User: The target is a polymerase/histidinol phosphatase N-terminal domain-containing protein from the TACK group, possibly just one domain of it. How does this 92-residue minibinder sit on it?

Target: MLLKLDLHVHTVYSDGRGTIKEILNVAELKGLDGLAITDHDTLDGYFEAKSYNSRLLILPGYEIQTDIGHILVIGLEMLPPERGFMRYEDLIEWARRNGGFTILAHPAVGSVRLDRLMHRKPDAVEVLNASYPFSRYFLKKGLRVASMLSVPAVGGSDAHYPQCVGDAYTFLDVENPADWNPLKALKNRISGFDGRLSPLPARLRIGLGYIFSALL

Starting binder: MRRLLLDFRREARVFFRLYIRKFLNSDVKTPEEVEELIEEFFFELVEYLVDLIEDSGLSREELREERERLMEFFIDLFEKLERIFLRLLERR

Advisor: The binder lays helices 2 and 3 across a largely hydrophobic surface. Helix 2 covers the target's P133 to F138, with salt bridges from binder E35 and E36 to target R203 and R136. Helix 3 follows the target's L200 to L216, and both helices meet L208 and F212. All structures here are models, so every effect on binding is a prediction, not a measurement.

User: What does E39K+F43H+E79G do to the binder?

Advisor: Predicted affinity falls sharply, and the variant has no reliable placement. In the starting design, our reference, binder E39 hydrogen-bonds to the target's Y137 backbone, F43 rests against Y137 and F138, and E79 touches P201. Charge reversal, a more polar ring and a helix-weakening glycine could each contribute.

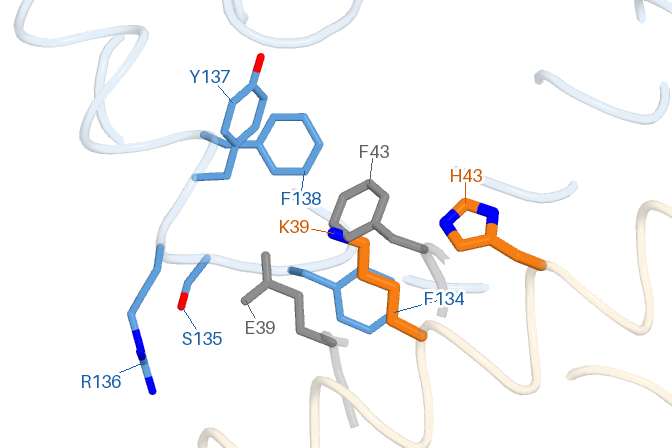
E39K and F43H near target F134, R136, Y137 and F138, with old side chains gray, new ones orange and target residues blue. Only one of the repeated predictions is pictured each time, with dashes for its possible hydrogen bonds; the description keeps to bonds found in a majority of the models.

User: And R69E, on helix 3?

Advisor: Predicted affinity is essentially unchanged. Neither side chain keeps a contact with the target, which probably explains why reversing the charge matters so little. The reference stays.

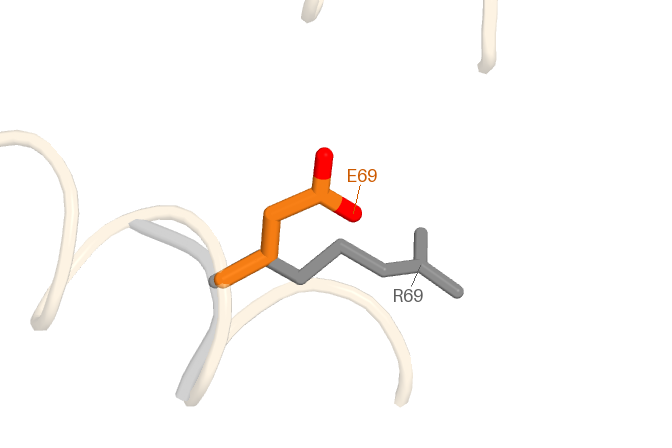
R69E, with no target residue close enough to draw.

User: What about N25G+E35M+V46Q+R60K?

Advisor: This set is predicted to impair binding severely, leaving the pose uncertain. Methionine cannot keep binder E35's salt bridge to target R203. N25 and V46 have no lasting target contacts in the reference, and R60 only grazes A214 to L216. No single swap can be blamed.

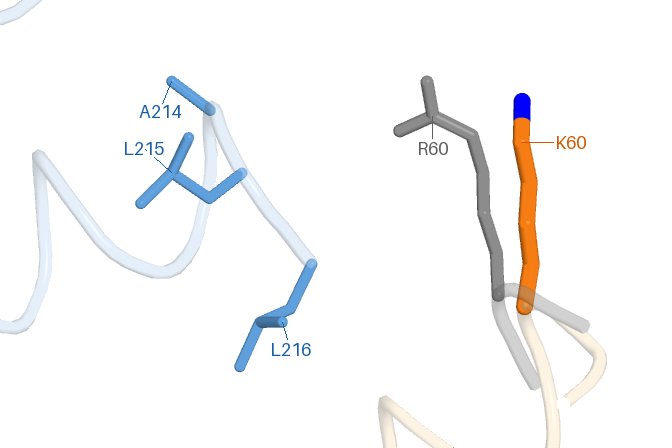
R60K beside target A214, L215 and L216, with the variant laid onto the earlier design's pose.

User: How does E35D+E72A+I75S fare?

Advisor: Again predicted affinity drops steeply, with no dependable pose. The swaps shorten the acid paired with target R203, remove the acid paired with R205, and put a small polar serine where I75 leans on R205. Disturbing both arginine contacts at once may be too costly.

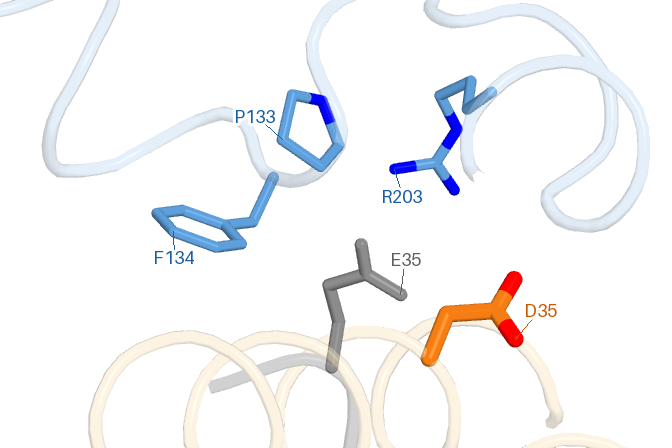
E35D near target P133, F134 and R203.

User: And E35R+F42M+V46Y+M71L?

Advisor: The combination is predicted to impair binding, and its placement is unclear. It puts a positive charge near target R203, removes the ring lying against P133, F134 and L208, adds bulk at binder position 46, and branches the side chain that meets L208, G209 and F212. Their effects cannot be separated.

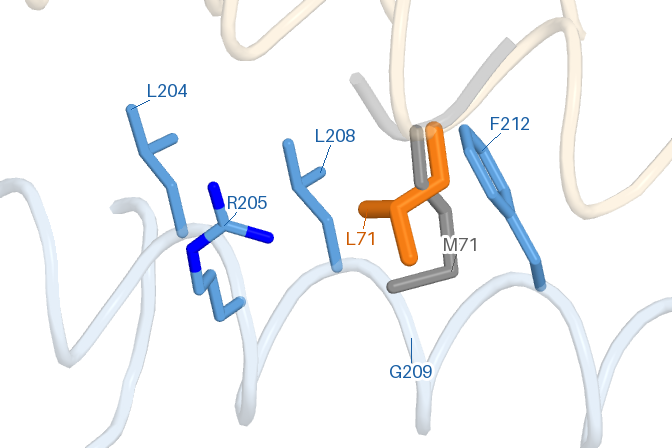
M71L among target L204, R205, L208, G209 and F212.

User: What happens with E36D+F42W+R67K+E79L?

Advisor: Predicted affinity rises, and this becomes the reference. Binder W42 keeps the phenylalanine's contacts and also reaches target L204, G207 and I211. L79 adds L200 to its contact with P201, a nonpolar patch that plausibly suits leucine. D36 retains the R136 salt bridge, while K67 keeps F212 but leaves L216. Broader hydrophobic coverage is a likely reason, though the swaps share the credit.

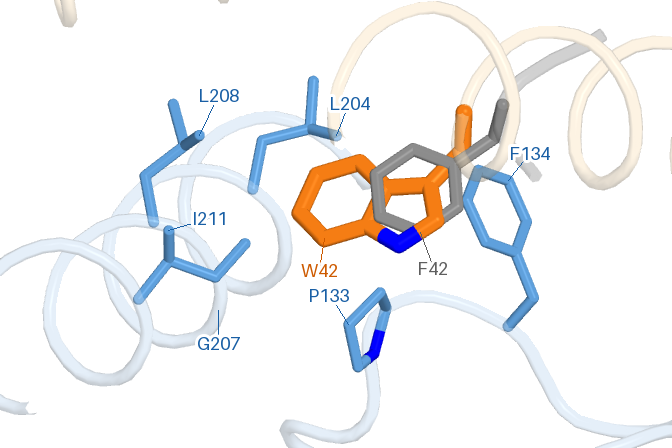
F42W among target P133, F134, L204, G207, L208 and I211.

User: What does W42I do on its own?

Advisor: It is predicted to impair binding greatly. Of the tryptophan's partners, isoleucine keeps only target F134, and binder V46 and I53 lose contacts too. Small gains along helix 3 do not compensate. Hydrophobicity alone seems insufficient: this spot apparently needs a broad ring spanning both target segments.

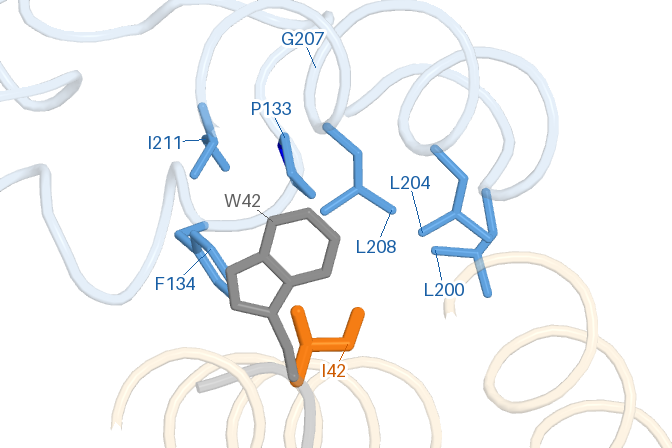
W42I near target P133, F134, L204, L208 and I211.

User: And reverting with D36E?

Advisor: Predicted affinity holds about level, so D36 stays. Both acids lie against target R136 and form the salt bridge. Either length appears to serve, suggesting that E36D contributed little to the earlier gain.

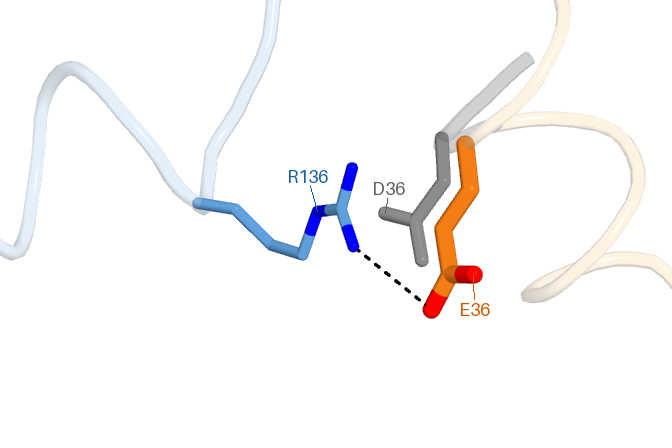
D36E beside target R136.

User: How about L49M+K67A+E72G+E82A?

Advisor: A large fall in predicted affinity follows. Binder M49 and A67 still touch target F212, but G72 gives up a faint contact with R205 and A82 hardly reaches L200. M71 also loses R205. Trimming these side chains and putting glycine within helix 3 may together loosen the fit.

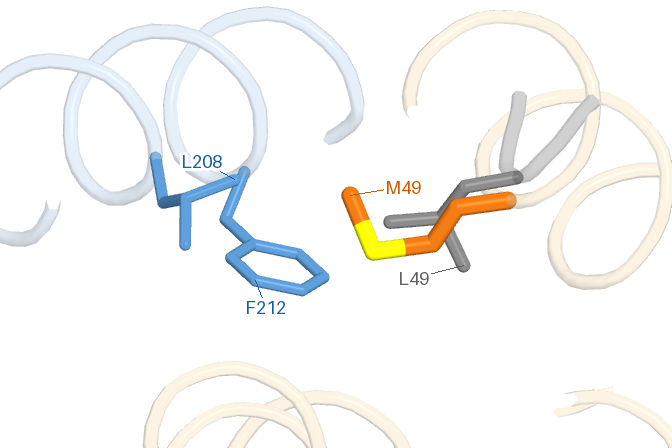
L49M near target L208 and F212.

User: What comes of V50A+R60K+M71I+R92N?

Advisor: These swaps are predicted to impair binding heavily. Binder A50 only brushes target L215, I71 loses methionine's contact with R205, and I75 slips off L208. K60 gains a hydrogen bond to the L216 backbone, while position 92, in the tail, stays off the interface. Thinner hydrophobic packing is a plausible cause.

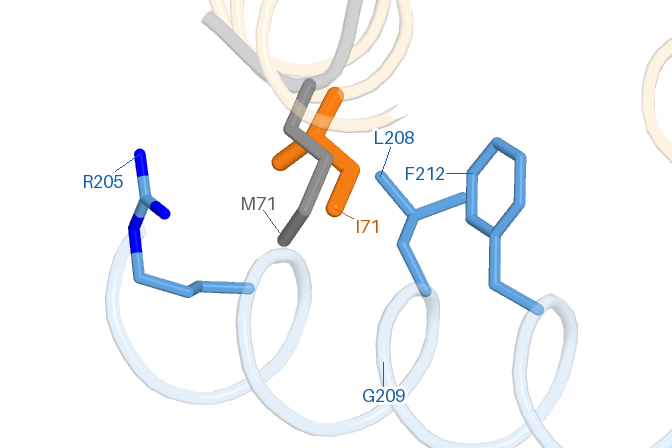
M71I near target R205, L208, G209 and F212.

User: And E54L, on helix 2?

Advisor: There is no clear shift in predicted affinity, and the swap is not kept. Leucine settles against target L215, which glutamate only skims. An extra nonpolar contact at this edge seems to be worth little.

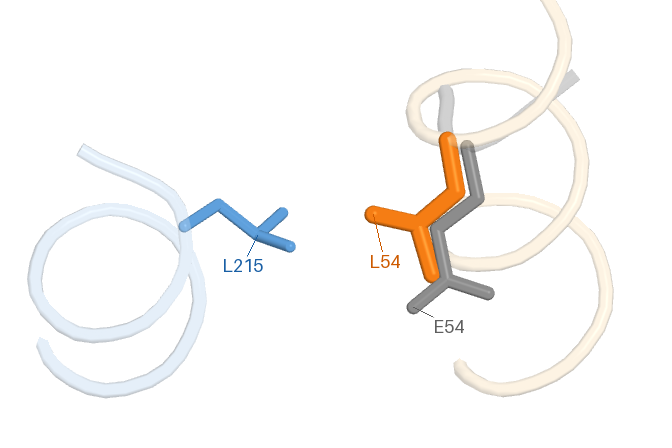
E54L beside target L215.

User: What about E35I+F43W+F74Y+F78L?

Advisor: Predicted affinity falls a long way, and no trustworthy pose emerges. In the reference, binder E35 touches target F134, F43 meets Y137 and F138, F74 meets L208, and F78 bridges F134 and L204. A bulkier ring, a hydroxyl in nonpolar surroundings, or the loss of a ring or charge could each upset that fit.

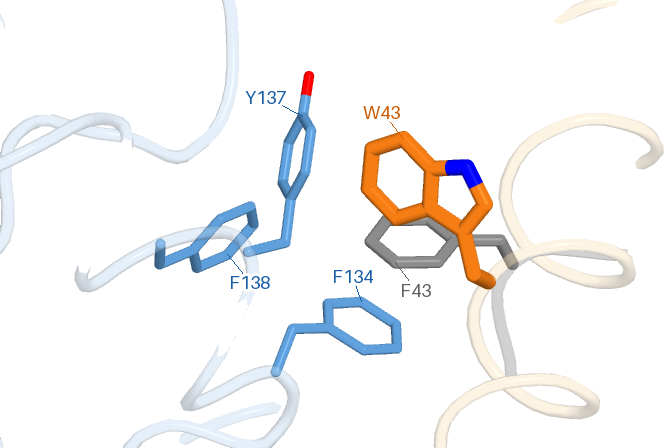
F43W near target F134, Y137 and F138.

User: How does I38L+V46K+R60K compare?

Advisor: It is predicted to improve binding and becomes the reference. Binder K60 hydrogen-bonds to the backbone of L216, the last target residue shown. K46 touches I211 as valine does, presumably through its hydrocarbon stem, while L38 has a weaker contact with F134. Elsewhere, E39 gains contact with Y137 and L79 with L204. The new bond may help, but R60K also appears in two much poorer variants and is never isolated.

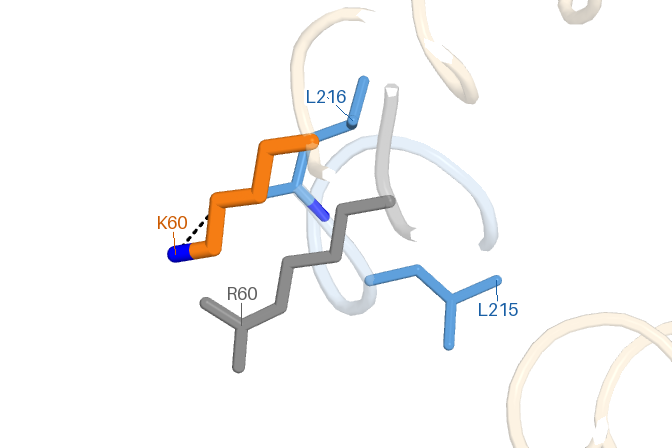
R60K beside target L215 and L216.

User: And E39R+L49R+F78M?

Advisor: This variant is predicted to impair binding drastically and cannot be placed with confidence. It reverses the charge beside target F134 and Y137, puts a charge against F212, and removes the ring touching F134, L200 and L204. Extra arginines may also suit this already arginine-bearing surface poorly.

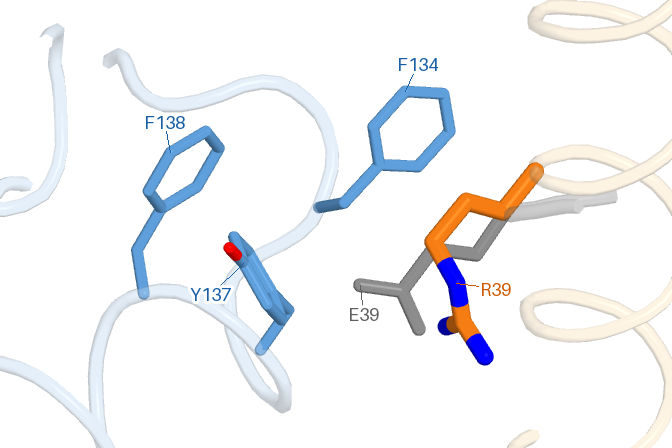
E39R near target F134, Y137 and F138.

User: What does L52A do, on helix 2?

Advisor: Predicted affinity rises, so it joins the reference. Neither leucine nor alanine keeps a target contact, and local contacts therefore do not explain the gain. Farther along the helix, binder D36 and L38 sit closer against target R136 and F134, and E39 regains its hydrogen bond to the Y137 backbone. A subtle reseating of the helix is one possibility.

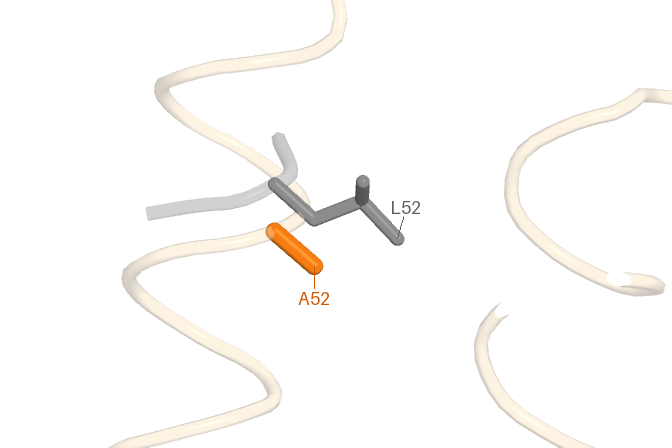
L52A, with no target residue near enough to show.

User: And E35L alone?

Advisor: The swap is predicted to impair binding. Leucine scarcely reaches target F134, where glutamate rests, and binder D36 loses its packing against R136. Glutamate's reach and charge may both suit this spot near R203, although the reference has no salt bridge there.

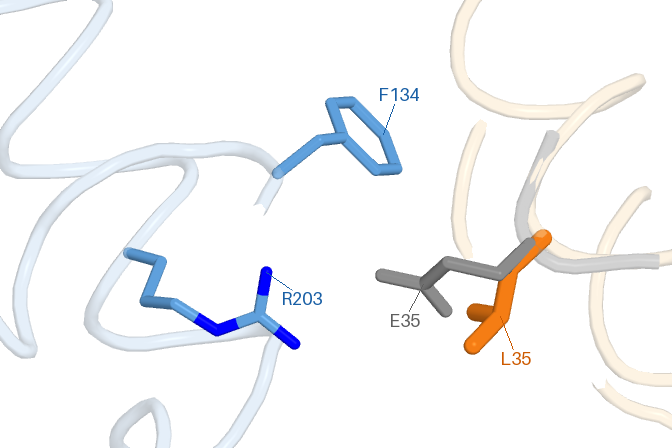
E35L near target F134 and R203.

User: What about R87E, on helix 3?

Advisor: Predicted affinity stays much the same, and so does the reference. As at position 69, neither charge engages the target steadily.

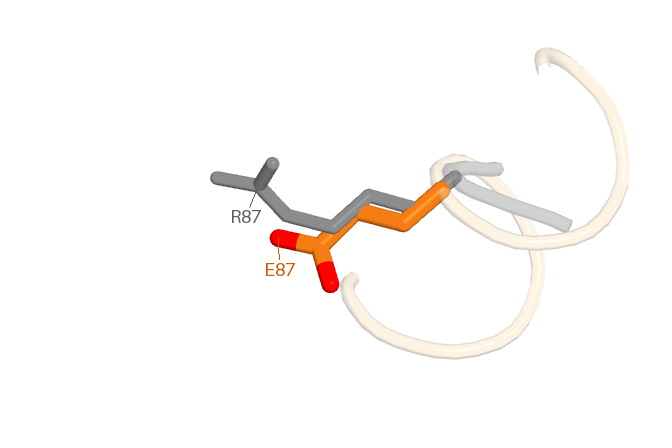
R87E, with no target residue within drawing range.

User: And E39Q?

Advisor: Predicted affinity falls, so E39 remains. Glutamine still touches target F134 and Y137 but loses the backbone hydrogen bond, and binder D36 and L38 lose packing. Since the shapes are so similar, the charged carboxylate is probably the better hydrogen-bond acceptor here.

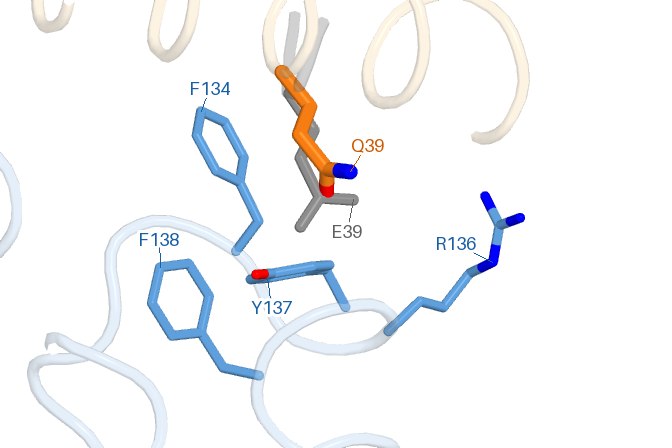
E39Q near target F134, R136, Y137 and F138.

User: Which design is best overall, and what does this target want?

Advisor: The best carries E36D+I38L+F42W+V46K+L52A+R60K+R67K+E79L. Its predicted affinity is far above the start's, and its interface is modeled with confidence.

Final binder: MRRLLLDFRREARVFFRLYIRKFLNSDVKTPEEVEDLLEEFWFELKEYLVDAIEDSGLSKEELREEKERLMEFFIDLFLKLERIFLRLLERR

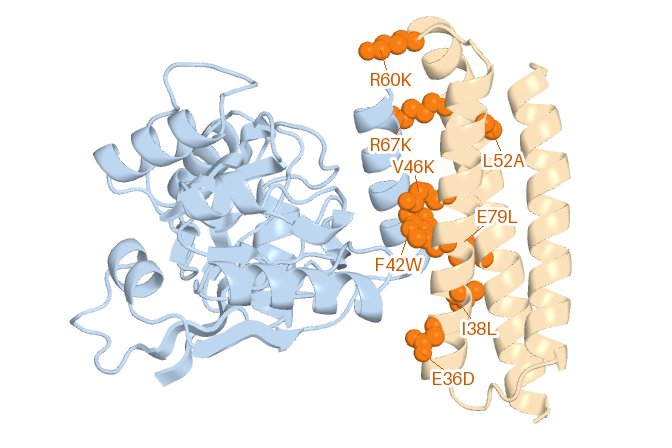
The final complex, with the target pale blue, the binder pale orange and side chains that differ from the start as orange spheres.

The predictions favor a hydrophobic center anchored by binder W42, whose large ring spans target P133 and F134 on one side and L204 to I211 on the other. Around it, F43 covers Y137 and F138; M71, F74, I75, F78 and L79 cover L200 to L208; and L49, V50, I53, L63 and L70 cover F212 to L216. These positions appear to suit nonpolar side chains, though the evidence comes from contacts and combined swaps.

At the rim, the models prefer glutamate at 35 and 39, accept either acid at 36 opposite R136, and place K60 against the L216 backbone. Away from the interface, they favor alanine over leucine at 52 and tolerate either charge at 69 and 87.

They argue against shrinking W42 to isoleucine or neutralizing E35 or E39. Less certainly, they also discourage trimming several contact residues together, adding glycine within helices, or putting a charge at 49 against F212.